Client: What surface does this minibinder cover on the bacteriocin immunity protein from Ligilactobacillus equi?

The target: MKHEERLAELNNKLGAFYEALDNETAQALVREAYYQINQGSPQANYHAIPQAMQELKRGLGTLSMRRANYLTGQSALLWRELEPYTRQSFLQNIGLARGYFG

The starting binder: SRRIAYYEREIAETEEDIAFLKRSIRRVKRAIAAVGHHDPDLEELLEELSFLEGQLEFQQRILAEYEAELRAAKQ

Predicted structure:
């Protein structure tokens, strides 16, 4: 199903980002987002995505104010691929947040 | 002032998301008003409205937190 494929794409990107990070605080933030998105039924997982990705972005933002260089090379590229998932309009556009008529 | 710029950017993005969510909620409310009481789509529309309103509330809380951080950064 289309929603399952989109969730798998997000999960793959989170996994790749986790593996590319060498900062334990950033890795813990990614792990928490992954946990929230994969905790239960497909409906519960879809409903968790906007908050989980926003909390990931907020945590990384806090980290960036204390350490400017936590994203390097590969991890920086992978974050740019993940960043759209923090925006409500993108999530609705690709079907990971329900916009019934949008 | 890097803190100030950071929170100003995050506030702007959060406000854009709030505006987007408000538009989505209006569309769903119009769809709810257009369906009859026995329409099988009504339950799905009410569930979508509940989800969108929860997301709006979440984003409004985030905005308030960022605004407080911006005020603190300007002290």

Consultant: It covers a mostly helical surface with adjoining loops. Binder helix 1 lies against the target's Lys57, Met65 and the stretch from Arg87 to Gln92. Helix 2 meets the target from His47 to Arg58 and around Arg98. Every structure and outcome here is computed, and none rests on a binding measurement.

Client: What does the binder substitution Glu16→Asp do?

Consultant: Predicted stability is about the same, so the starting design remains the current lead. Glu16, in helix 1, forms a salt bridge with the target's Arg87. The shorter aspartate hardly reaches it, which suggests this bridge is dispensable.

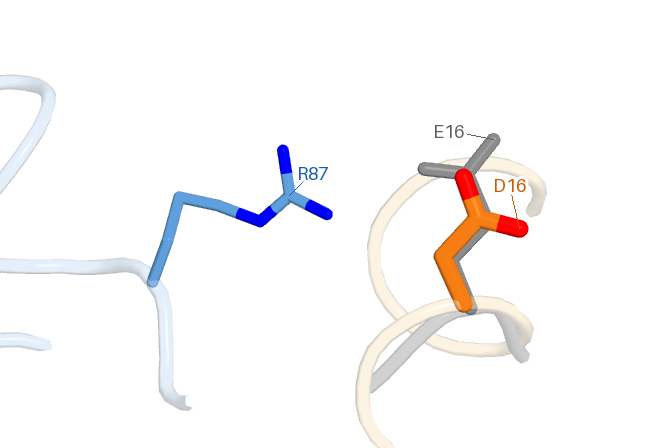
Glu16→Asp beside target Arg87, with the old side chain gray, the new one orange and target residues blue. Dashes in these pictures mark polar contacts in a single prediction; the text goes by what most predictions agree on, which may be fewer bonds.

Client: And Glu10→Met?

Consultant: It is predicted to stabilize the complex, and this design becomes the current lead. In helix 1, a salt bridge to the target's Lys57 gives way to packing against that lysine, whose long hydrocarbon stem may suit methionine. The binder's Gln59 also gains a hydrogen bond to target Gln54.

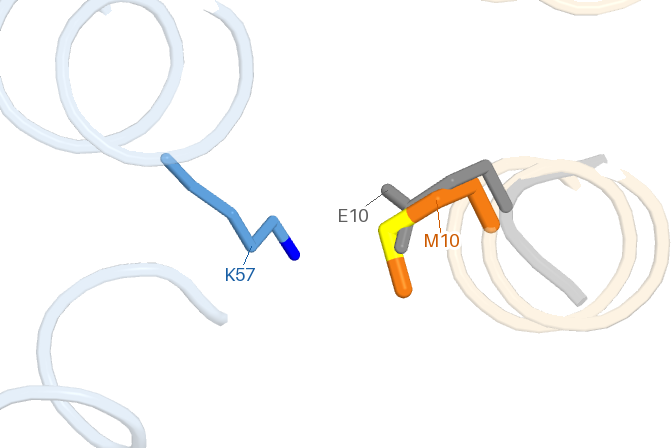
Glu10→Met beside target Lys57.

Client: With Met10 in place, what about Glu16→His/Asp17→Pro?

Consultant: The pair is predicted to destabilize the complex greatly. Both helix 1 positions lose their salt bridges to target Arg87, and the binder shifts, although His16 hydrogen-bonds to target Gln88 through backbone. Proline may also distort the helix, but the substitutions' effects cannot be separated.

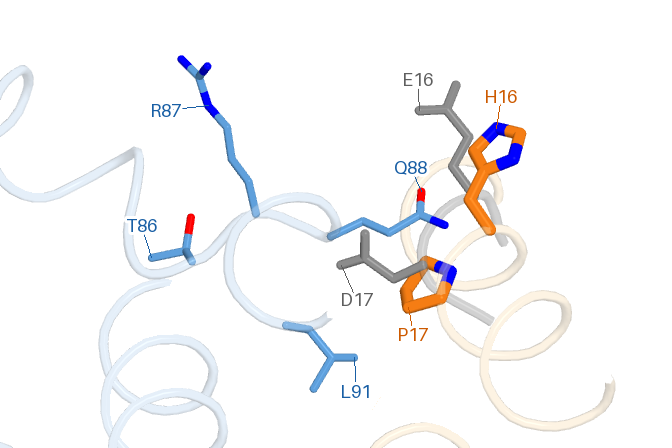
Glu16→His/Asp17→Pro with target Thr86, Arg87, Gln88 and Leu91.

Client: How does Tyr7→Ser/Leu21→His fare?

Consultant: A large destabilization is predicted. In helix 1, serine gives up tyrosine's packing against target Met65, while histidine still touches target Gln88, as leucine does. A polar ring may fit poorly in leucine's place, and serine favors helices less, so either could contribute.

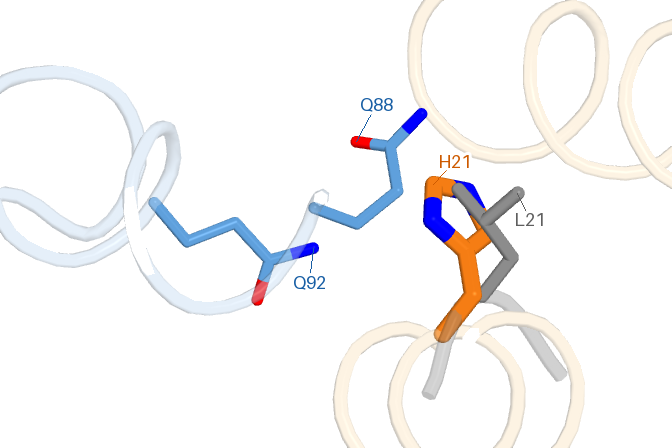
Leu21→His with target Gln88 and Gln92.

Client: What happens with Phe20→Leu?

Consultant: The complex is predicted to be about as stable as with the current lead. Leucine rests against the same target residues, Gln88, Ser89 and Gln92, so this helix 1 site does not seem to need a ring.

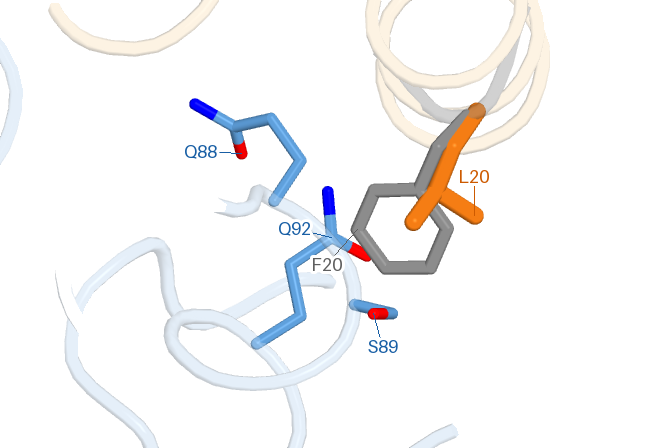
Phe20→Leu with target Gln88, Ser89 and Gln92.

Client: And Tyr66→Trp, in helix 2?

Consultant: That is predicted to destabilize the complex. Both rings lie against the target's Arg58, so the contacts leave the loss unexplained. Tryptophan's bulk or its lack of a hydroxyl might matter.

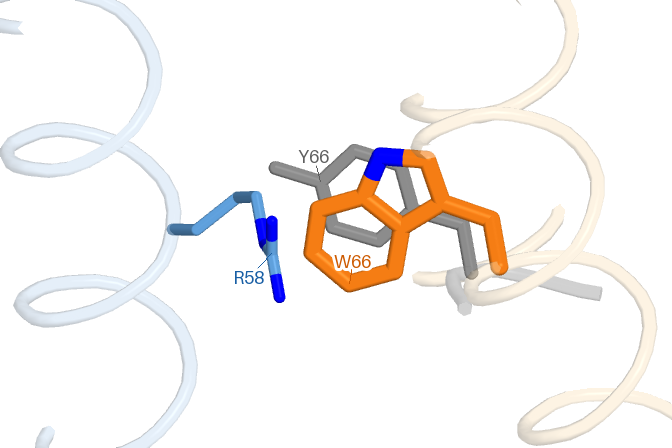
Tyr66→Trp beside target Arg58.

Client: What about Tyr7→Asn?

Consultant: No real change in stability is predicted. Asparagine has no lasting contact with the target, but the binder's Arg2 now meets Met65, tyrosine's former partner there. Since the ring can go, suspicion in Tyr7→Ser/Leu21→His leans toward His21, though serine and asparagine need not behave alike.

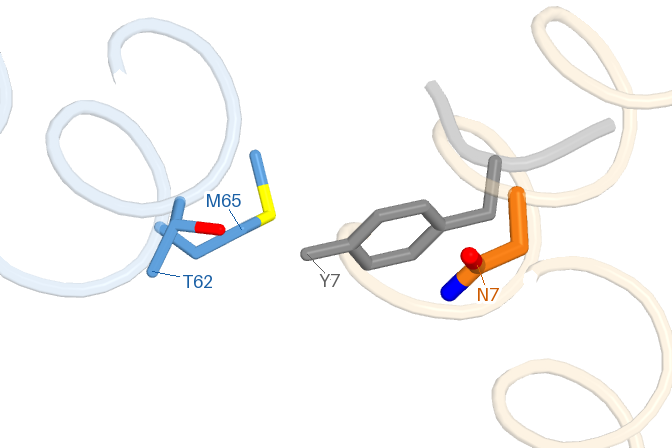
Tyr7→Asn with target Thr62 and Met65.

Client: How about Phe20→Arg?

Consultant: It leaves predicted stability essentially unchanged. Arginine's long side chain covers the target's Gln88, Ser89 and Gln92, as phenylalanine does, and this polar patch appears to tolerate a charge.

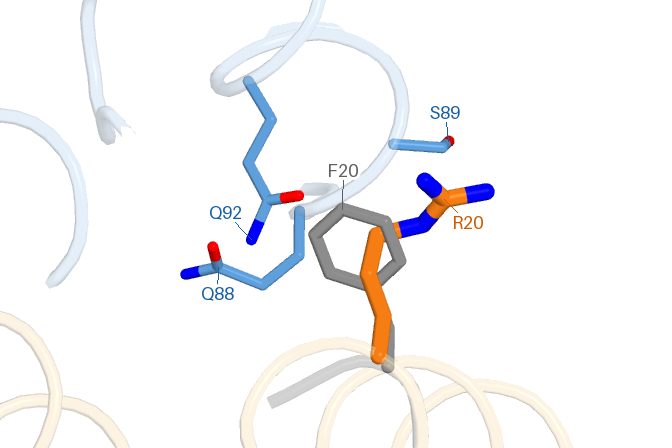
Phe20→Arg with target Gln88, Ser89 and Gln92.

Client: What does Met10→Glu/Arg27→Asn do?

Consultant: This helix 1 pair is predicted to destabilize the complex. Glu10 recovers its salt bridge to target Lys57, while binder Gln59 loses its hydrogen bond to target Gln54. Asn27 settles against target Tyr100, which arginine only grazes. Undoing the favorable methionine is a plausible cause, though Asn27 may contribute.

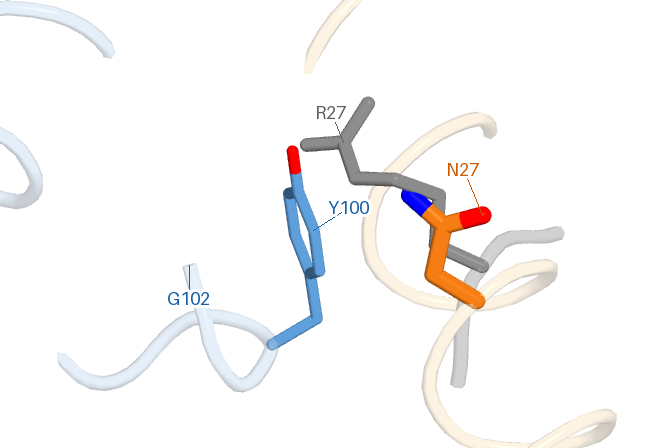
Arg27→Asn with target Tyr100 and Gly102.

Client: And Phe58→Lys?

Consultant: Lysine is predicted to destabilize the complex. From helix 2, phenylalanine spans the target's Gln51, Gln54 and Glu55, whereas lysine keeps only Gln51. The binder's Tyr7 and Tyr66 also lose their packing. A slender, flexible chain probably cannot replace the broad ring.

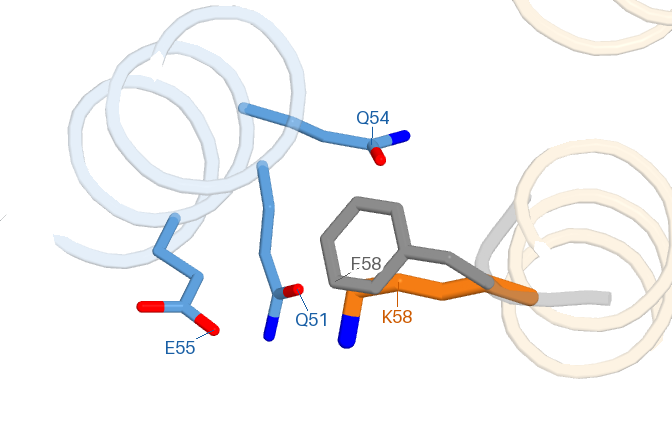
Phe58→Lys with target Gln51, Gln54 and Glu55.

Client: What about Glu48→Asp/Gln55→Glu?

Consultant: Together they are predicted to stabilize the complex, and both join Met10 in the current lead. In helix 2, Asp48 keeps the salt bridge to target Arg98 but no longer packs against it. The binder's new Glu55 still touches target Pro50 and adds a hydrogen bond to target Gln51. A carboxylate is a good acceptor for an amide, which may explain the gain, but neither substitution appears alone.

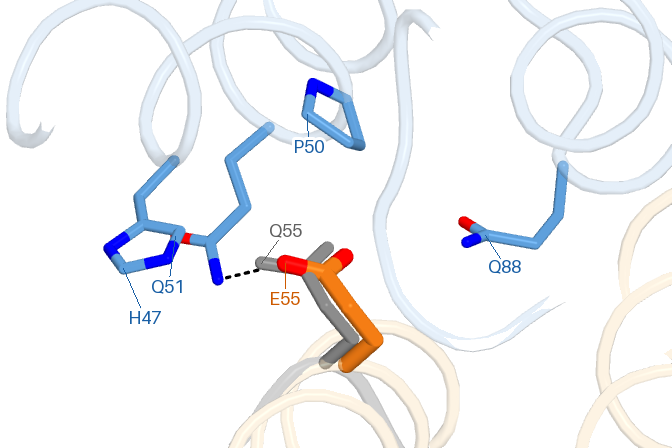
Gln55→Glu with target His47, Pro50, Gln51 and Gln88.

Client: On that design, how does Glu47→Tyr fare?

Consultant: It is predicted neither to stabilize nor to destabilize the complex appreciably, and is not kept. This helix 2 position trades a salt bridge with target Arg98 for packing against it, perhaps an even exchange.

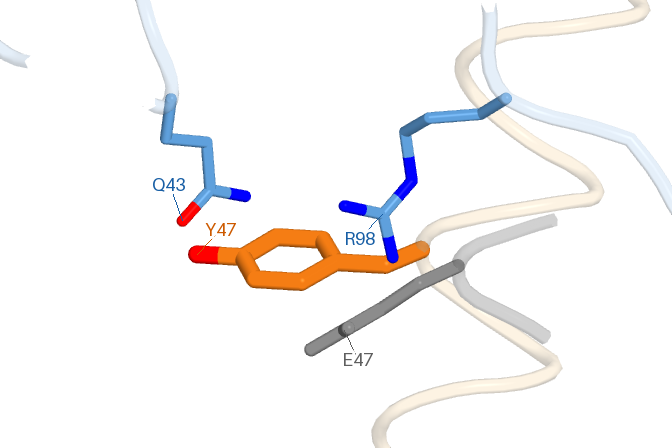
Glu47→Tyr with target Gln43 and Arg98.

Client: And Glu13→Phe/Glu16→Phe?

Consultant: These are predicted to destabilize the complex severely. In helix 1, Phe13 still touches target Arg87 but loses the backbone hydrogen bond to it and the salt bridge to target Lys57. Phe16 merely brushes target Ser89, and neither it nor binder Asp17 now bridges to Arg87. Bulky, nonpolar rings seem poor partners for this positive patch.

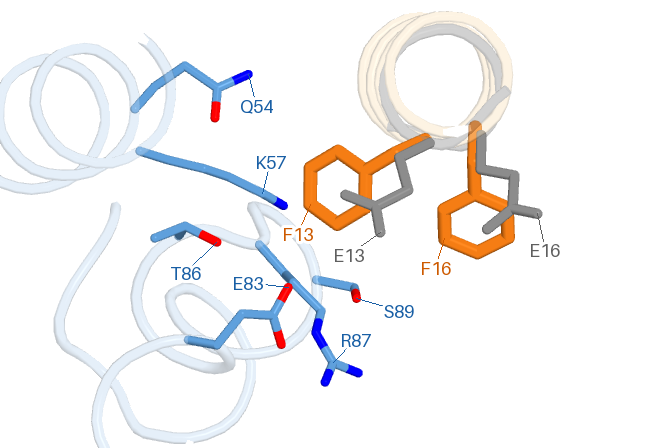
Glu13→Phe/Glu16→Phe with target residues including Lys57, Glu83, Arg87 and Ser89.

Client: What happens with Phe20→Tyr/Phe58→Tyr?

Consultant: Predicted stability holds level, and the current lead stays. Both tyrosines keep the phenylalanines' packing partners. Tyr58 adds a hydrogen bond to the target's Glu55, while binder Tyr66 loses contact with target Arg58, so gains and losses may cancel.

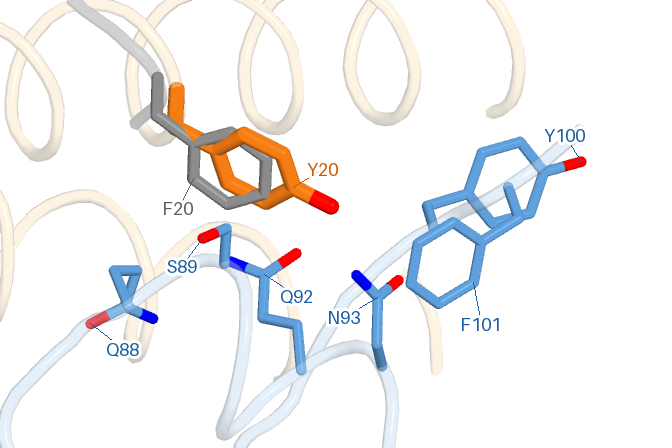
Phe20→Tyr with target residues including Gln88, Ser89 and Gln92.

Client: How about Phe20→Thr?

Consultant: Little difference in stability is predicted. The smaller threonine retains the target's Gln88 and Ser89 but loses Gln92, which hydrogen-bonds to binder Ser24 instead. Binder Glu47 also loses its bridge to target Arg98, without evident net cost.

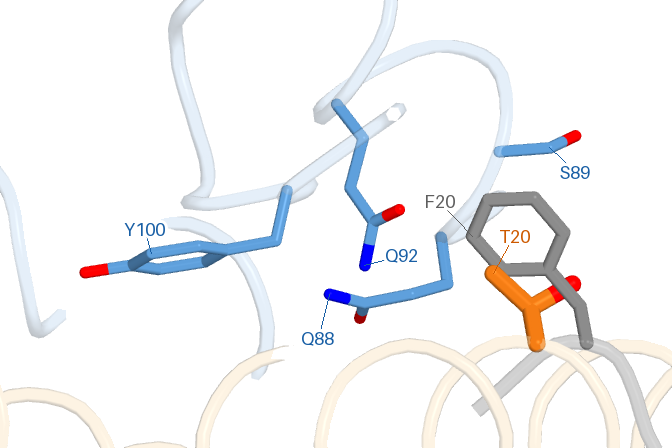
Phe20→Thr with target Gln88, Ser89, Gln92 and Tyr100.

Client: What does Phe58→Leu do?

Consultant: The substitution is predicted to destabilize the complex. Like lysine, leucine keeps the target's Gln51 but loses its Gln54 and Glu55. Since tyrosine preserves those contacts, an aromatic ring's breadth seems to matter more than hydrophobicity alone.

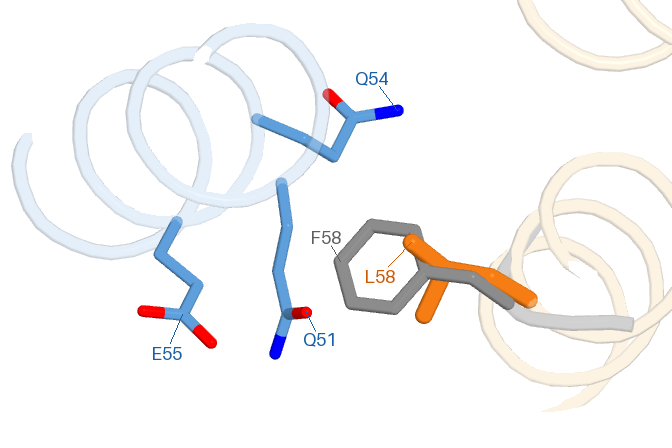
Phe58→Leu with target Gln51, Gln54 and Glu55.

Client: And Arg3→Glu/Glu13→Gln?

Consultant: This design roughly matches the current lead in predicted stability. In helix 1, Glu3 lies against target Met65, as arginine does. Gln13 keeps the contacts with target Arg87 and replaces the salt bridge to target Lys57 with a hydrogen bond. It also removes a negative charge near target Glu83, which may compensate.

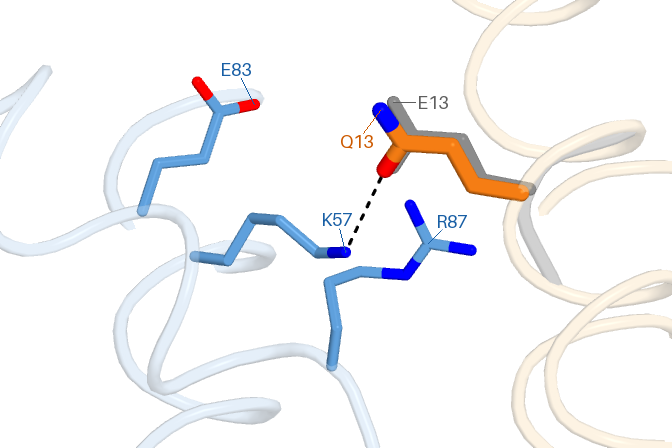
Glu13→Gln with target Lys57, Glu83 and Arg87.

Client: Which design is best overall?

Consultant: The one carrying Glu10→Met/Glu48→Asp/Gln55→Glu, which together are predicted to stabilize the complex greatly relative to the start. Its interface is modelled with confidence.

Its sequence: SRRIAYYERMIAETEEDIAFLKRSIRRVKRAIAAVGHHDPDLEELLEDLSFLEGELEFQQRILAEYEAELRAAKQ

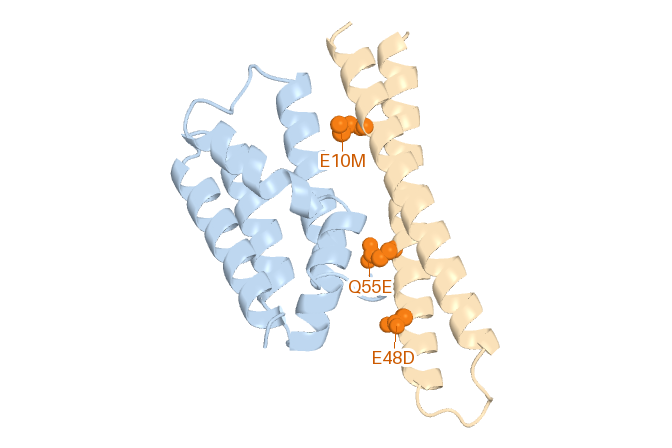
The whole final complex, with the target pale blue, the binder pale orange and side chains that differ from the start as orange spheres.

Client: So what does this target want from a binder?

Consultant: On binder helix 1, the predictions favor methionine over glutamate at position 10, although its packing against target Lys57 is not evident in the final model. They favor polar partners for the target's Lys57 and Arg87: glutamate or glutamine at binder position 13, alongside Asp17. Leu21 seems worth keeping, whereas position 20 accepts varied side chains.

On helix 2, they favor an aromatic ring at position 58 and tyrosine over tryptophan at 66. They also favor Asp48 and Glu55 together, facing the target's Arg98 and Gln51 respectively.

They argue against lysine or leucine at binder position 58, and most strongly against the pairs His16/Pro17, Ser7/His21 and Phe13/Phe16.